# Designing a minibinder against a ChsH2 OB-fold protein

The target is the ChsH2 C-terminal OB-fold domain-containing protein from Actinomycetota.

Target sequence: MLATDPHLFRLPGDGEDRPHLLGSYSAEAGLHFWPRRRRCPVTRTPVEDVELGPVGTLYAWTFLHVPRMGKVSFGDTGGYAVGQVDLPEGVRVQAPLVGSQHDWSIGDEMALTLFPVGTDDDGQELVTFRFEVVR

Starting binder: MKLVITLDGKKTVYRIKDPELVFAIFDALFNEAPPPGDKRALVEAYEDDGDEPVRSMEVPDKALKVLQ

Backbone model:
Amino acid sequence: MLATDPHLFRLPGDGEDRPHLLGSYSAEAGLHFWPRRRRCPVTRTPVEDVELGPVGTLYAWTFLHVPRMGKVSFGDTGGYAVGQVDLPEGVRVQAPLVGSQHDWSIGDEMALTLFPVGTDDDGQELVTFRFEVVR
Amino acid sequence: MKLVITLDGKKTVYRIKDPELVFAIFDALFNEAPPPGDKRALVEAYEDDGDEPVRSMEVPDKALKVLQ
Repeated sequence: MLATDPHLFRLPGDGEDRPHLLGSYSAEAGLHFWPRRRRCPVTRTPVEDVELGPVGTLYAWTFLHVPRMGKVSFGDTGGYAVGQVDLPEGVRVQAPLVGSQHDWSIGDEMALTLFPVGTDDDGQELVTFRFEVVR
Repeated sequence: MKLVITLDGKKTVYRIKDPELVFAIFDALFNEAPPPGDKRALVEAYEDDGDEPVRSMEVPDKALKVLQ
């Protein structure tokens, strides 16, 4: 199993159920950032590497309703969803959501989850992350 | 194209000929990032004769300030 974007997130470790985001913390500004940066955009000083998530709160969402194109389908969802999720560290992450507009509401607890996107040439499963509602 | 905004059960319909303007409004609302309010606005885009939206969005009501 391989992450599609190993600079953006890491796979769950031992005893973990969920991936974590790879971000930055500026001690001088007291601010977190995602994706990772070398310098704080406010102070222009170096930052430290930190992990973010895996749980936040749904701030907003959009759903693109995809018309059928021949026999192609987007599974059971009927479209493509993107949400903005506020993490406790004060970072807002924009990422795809699992499910459809009927599965979530603004204010819901959302958690990072792995989403399969294919296999590489060596047969390794490729995964990305999405947010899903915590039930 | 029609832009339909539902807030507190009230629908407001904007008829907009340019689809690029409709999608620019979606982007502006989604990126406004106000503090969470007490209310949510549902924003939908329809083709002029469509009975299903081509795009839907829910944002805090304070994001609607970009339409003023």

All structures and binding effects here are computational predictions, with no experiments behind them.

## The first helix and the pairing strand

Does leucine in place of the binder's Phe30 favour or disfavour binding?

It is predicted to disfavour binding, so the starting design remains the reference, meaning the best design so far. From the first helix, Phe30 nestles against target Ala60, Trp61, Thr62, Val82, Gly83, Gln84 and Gln94, and makes a backbone hydrogen bond with Gln84. The leucine design cannot be placed reliably, perhaps because its smaller side chain underfills this patch.

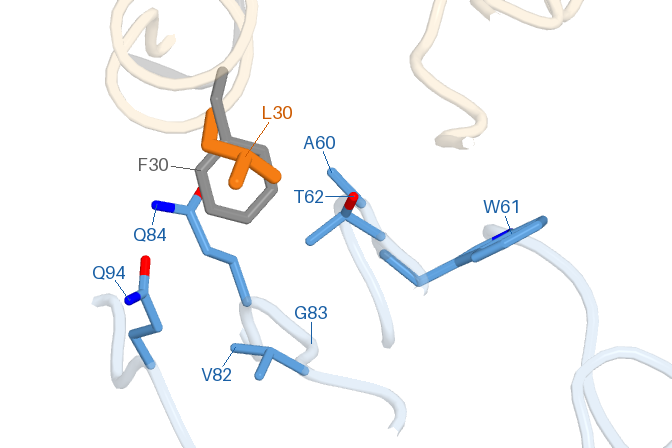
Leucine (orange) in place of Phe30 (gray), with target residues including Trp61, Val82 and Gln84 in blue. Throughout, dashed lines are the polar contacts of just the one model drawn; the text counts only contacts that most of the models share.

Does threonine in place of the binder's Arg55 do anything to binding at all?

Not really: the prediction is neutral, and the reference stands. Arg55, on the fourth strand, which pairs with a target strand, hydrogen-bonds to target Thr62. Threonine only grazes target Thr62 through His65, suggesting that this bond contributes little.

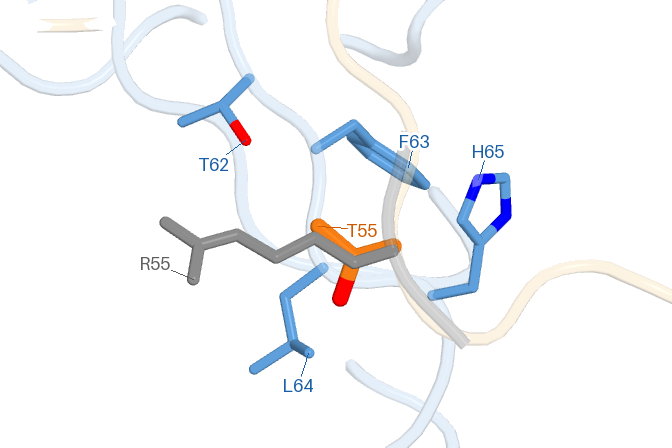
Threonine in place of Arg55, beside target Thr62, Phe63, Leu64 and His65.

Relative to the reference, would valine in place of the binder's Phe30 be expected to raise or lower binding?

Lower it, most likely, so Phe30 stays. No dependable bound structure emerges, but short, branched valine probably cannot span the target surface from Trp61 to Val82 as the ring does.

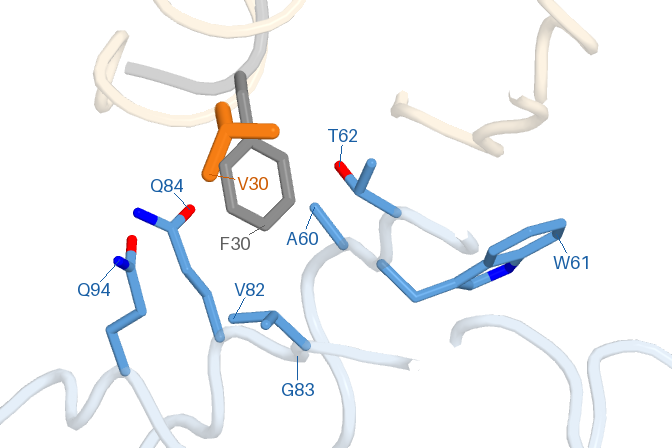
Valine in place of Phe30, near target Trp61, Val82 and Gln84.

Is binding favoured or disfavoured by methionine in place of the binder's Phe30?

The prediction is unfavourable, and the mutation is dropped. Methionine's contacts are uncertain. It is long and hydrophobic, yet flexible, which suggests that the patch around target Gly83 prefers a flat, rigid ring.

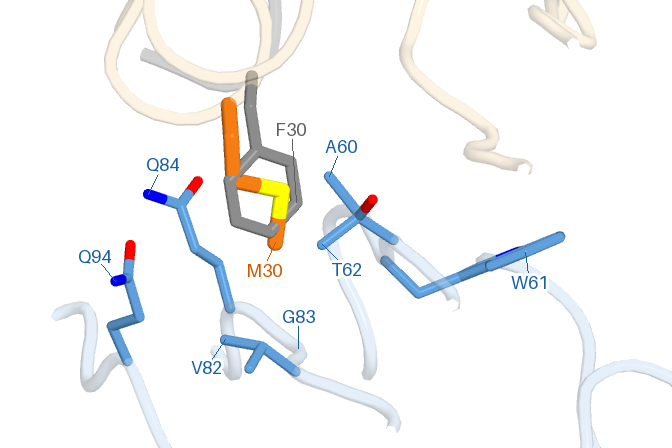
Methionine in place of Phe30, near target Val82, Gly83 and Gln84.

Does phenylalanine in place of the binder's Ser56 affect binding at all?

Yes, it weakens predicted binding, and serine stays. Ser56 lies midway along the pairing strand, making backbone hydrogen bonds with target Thr62 and Phe63, resting against Trp61 and His65, and hydrogen-bonding to His65. The new design has no trustworthy placement; a bulky ring without a hydroxyl may crowd the paired strands.

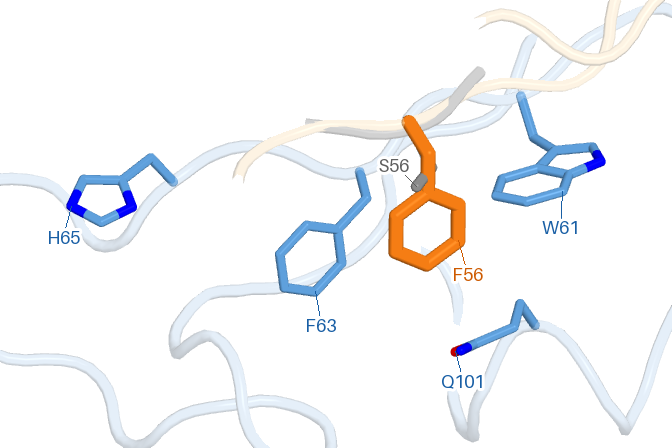
Phenylalanine in place of Ser56, with target Trp61, Phe63, His65 and Gln101.

Would tyrosine in place of the binder's Glu58 be expected to raise or lower binding?

Probably lower it, leaving the reference unchanged. Further along the strand, Glu58 pairs backbone to backbone with target Trp61, also hydrogen-bonds to it through the side chain, and lies against Trp61 and Ile106. Tyrosine's contacts are unresolved, but its ring may be too large here.

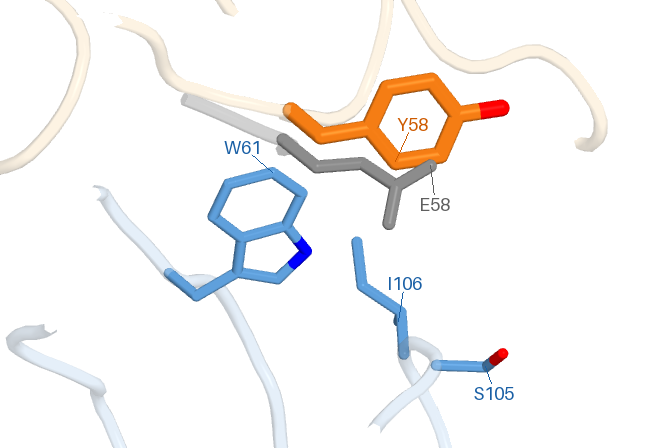
Tyrosine in place of Glu58, with target Trp61, Ser105 and Ile106.

Does asparagine in place of the binder's Phe30 favour or disfavour binding?

It disfavours modelled binding and is not kept. No convincing complex is predicted. A small polar amide is presumably a poor substitute for the broad nonpolar face that covers target Ala60, Val82 and their neighbours.

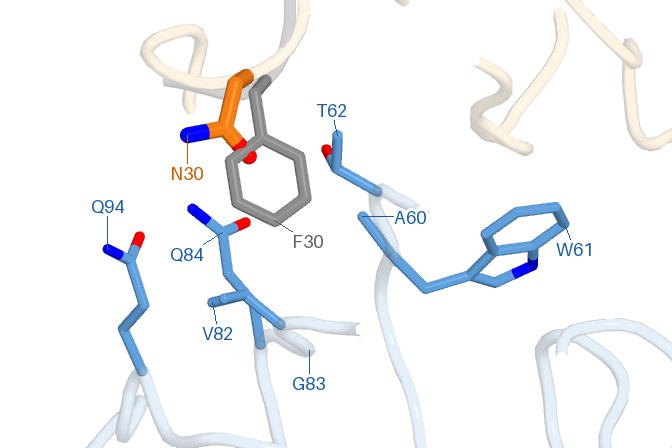
Asparagine in place of Phe30, near target Ala60, Val82 and Gln94.

Does tryptophan in place of the binder's Val59 do anything to binding?

Yes, it is predicted to weaken it, so valine stays. Val59, on the pairing strand, only brushes target Ala60 and Ile106, and the tryptophan design's placement is uncertain. Contacts do not explain the loss, though so large a ring might disturb the binder's own packing.

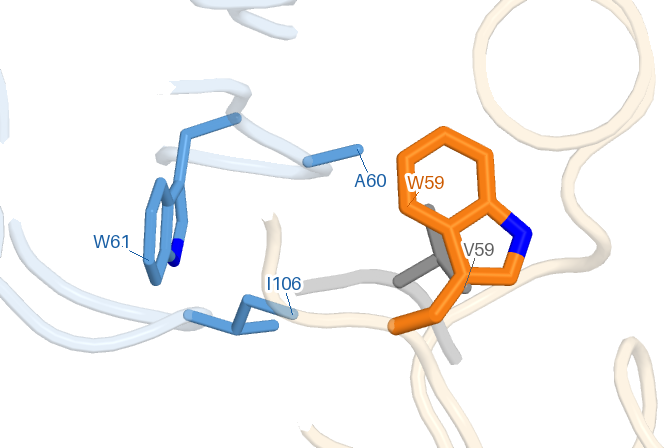
Tryptophan in place of Val59, with target Ala60, Trp61 and Ile106.

## The binder's loop and the strands facing target Trp61 and Ile106

Relative to the reference, should tyrosine in place of the binder's Ala33 raise or lower binding?

Neither; predicted binding is about the same, and alanine is retained. This loop residue skims target Tyr59 and Arg92. Tyrosine settles against Arg92, but the added contact brings no evident benefit.

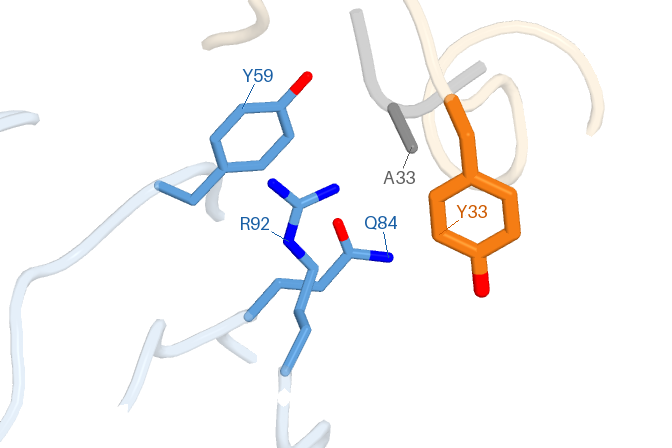
Tyrosine in place of Ala33, with target Tyr59, Gln84 and Arg92.

Does glutamine in place of the binder's Glu58 favour or disfavour binding?

It is predicted to favour binding, and this design becomes the reference. Glutamine keeps glutamate's hydrogen bonds to target Trp61 and its packing against Trp61 and Ile106, so contacts alone do not explain the gain. A neutral amide may be less costly than a charged carboxylate to shield from water beside these hydrophobic residues.

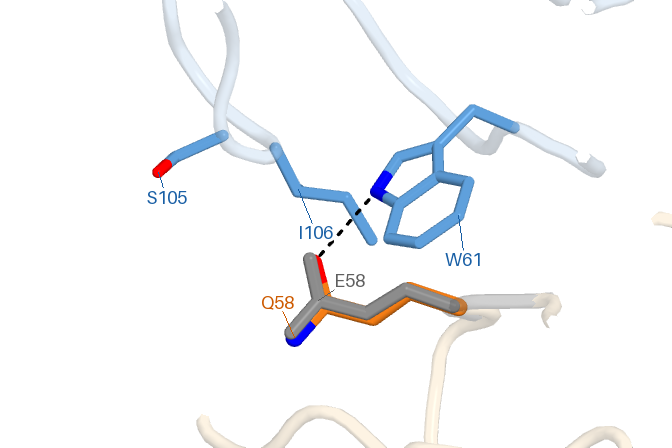
Glutamine in place of Glu58, with target Trp61, Ser105 and Ile106.

Does aspartate in place of the binder's Arg40 change binding at all?

Yes, it strengthens computed binding, and Asp40 joins Gln58 in the reference. Arg40, on the third strand, leans on target Ile106 and hydrogen-bonds to its backbone. Aspartate keeps the packing but loses the bond. Shedding arginine's length or positive charge may outweigh that loss.

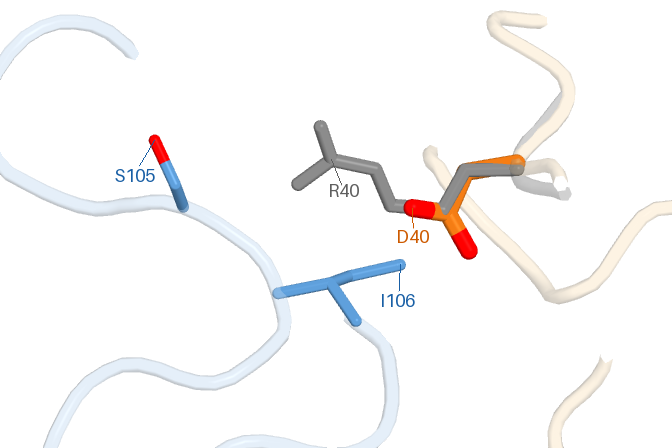
Aspartate in place of Arg40, beside target Ser105 and Ile106.

Would tyrosine in place of the binder's Ser56 be expected to raise or lower binding?

Lower it, by a wide predicted margin, so serine stays. In this reference, Ser56 touches target Trp61 and retains its hydrogen bonds with Thr62, Phe63 and His65. Like phenylalanine, tyrosine yields no reliable complex, again suggesting too little room for a ring.

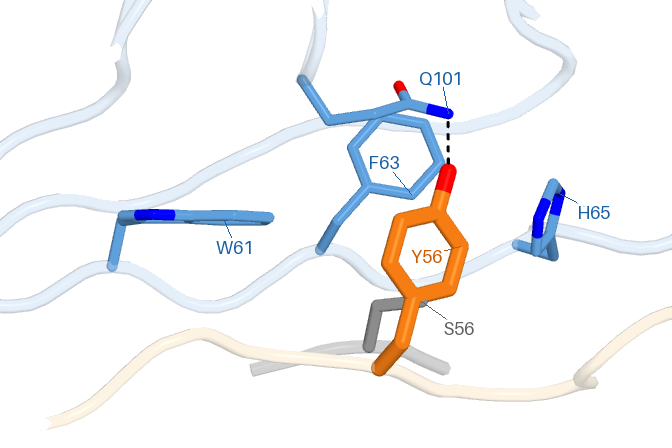
Tyrosine in place of Ser56, with target Trp61, Phe63, His65 and Gln101.

Is binding favoured or disfavoured by glutamate in place of the binder's Gln58?

It is strongly disfavoured in the prediction, and Gln58 is kept. The contacts with target Trp61 and Ile106 are unchanged, which points again to charge. The binder now also carries Asp40 near Ile106, and this may make another negative charge especially costly.

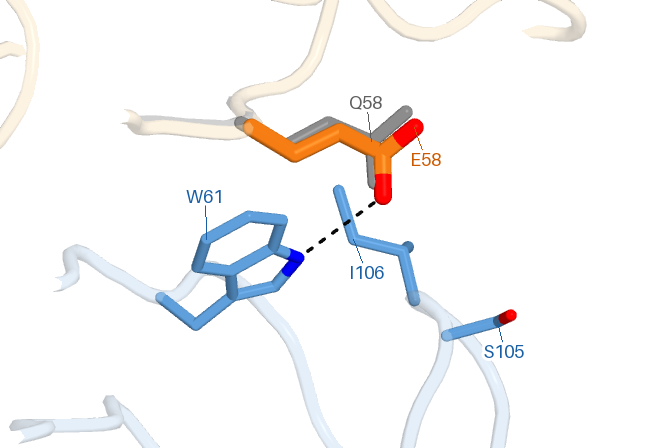
Glutamate in place of Gln58, with target Trp61, Ser105 and Ile106.

Does glycine in place of the binder's Ala33 do anything to binding at all?

Yes, it strengthens predicted binding, and the mutation enters the reference. Like alanine, glycine makes only glancing contact with target Tyr59 and Arg92, so the contacts offer no explanation. Its backbone freedom may let the loop adopt a shape less accessible to alanine or tyrosine.

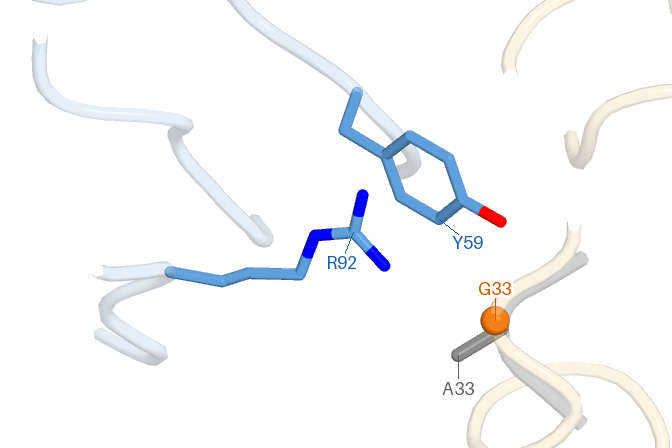
Glycine in place of Ala33, beside target Tyr59 and Arg92.

Relative to the reference that now carries Gly33, would tyrosine in place of the binder's Ser56 raise or lower binding?

It is expected to lower it sharply and is discarded. Serine still bonds with target Thr62, Phe63 and His65, whereas the tyrosine design again lacks a credible bound arrangement. The altered loop apparently makes no room at the strand.

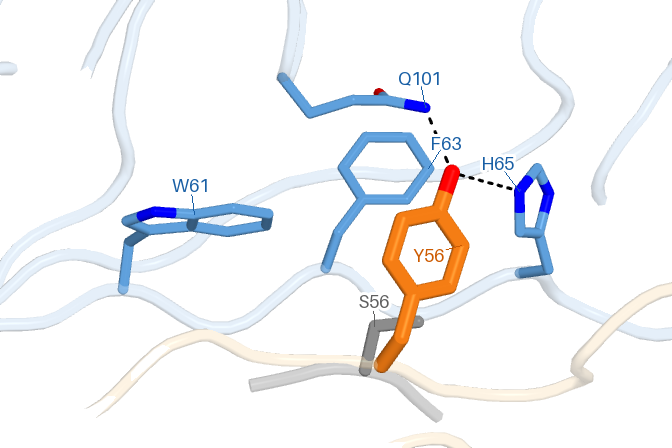
Tyrosine in place of Ser56, near target Trp61, Phe63 and His65.

Does threonine in place of the binder's Asp40 favour or disfavour binding?

It is predicted to do neither, so Asp40 remains. Both residues rest against target Ile106. Since neutral threonine does about as well, the earlier gain probably reflects the removal of arginine more than any need for negative charge.

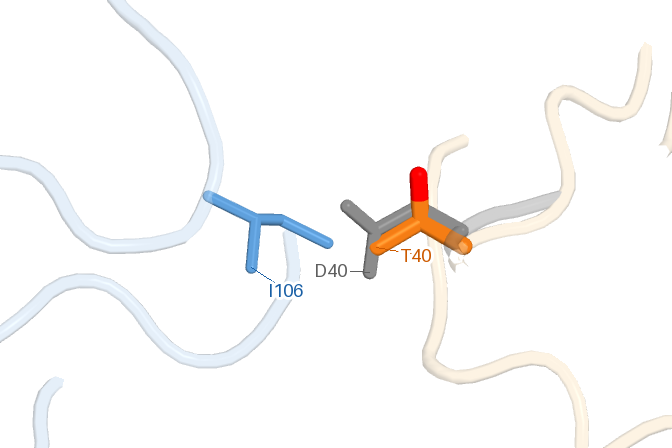
Threonine in place of Asp40, beside target Ile106.

## The whole interface

The best design has glycine in place of Ala33, aspartate in place of Arg40 and glutamine in place of Glu58. It is predicted to bind far better than the starting design, and its interface is modelled with confidence.

Its sequence: MKLVITLDGKKTVYRIKDPELVFAIFDALFNEGPPPGDKDALVEAYEDDGDEPVRSMQVPDKALKVLQ

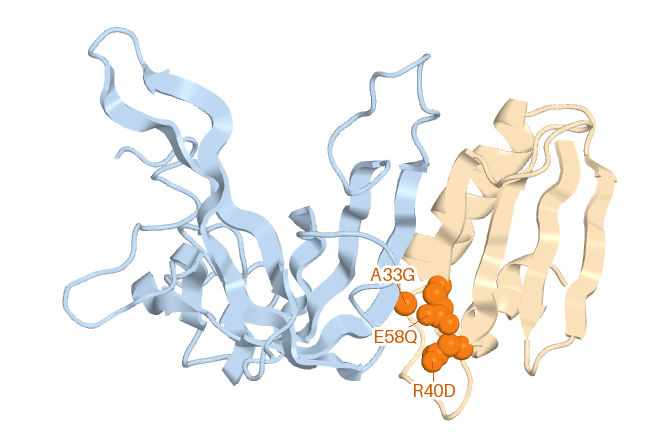
The whole complex, with the target pale blue, the binder pale orange and the side chains that differ from the start as orange spheres.

The predictions favour a binder whose residues 54 to 58 pair with the target strand from Trp61 to His65, while Phe30 covers the patch around target Val82, Gly83 and Gln84. Around this core, binder Pro34, Pro36 and Pro60 meet target Tyr59, binder Leu42 meets target Trp61, and binder Pro53 meets target His65.

On the binder, the preferred side chains are phenylalanine at 30, a small hydrogen-bonding serine at 56 and a neutral glutamine at 58. Glycine suits 33, a short residue such as aspartate or threonine suits 40, and 55 accepts arginine or threonine. The predictions argue against leucine, valine, methionine or asparagine at 30, aromatic bulk at 56, 58 or 59, arginine at 40 and negative charge at 58.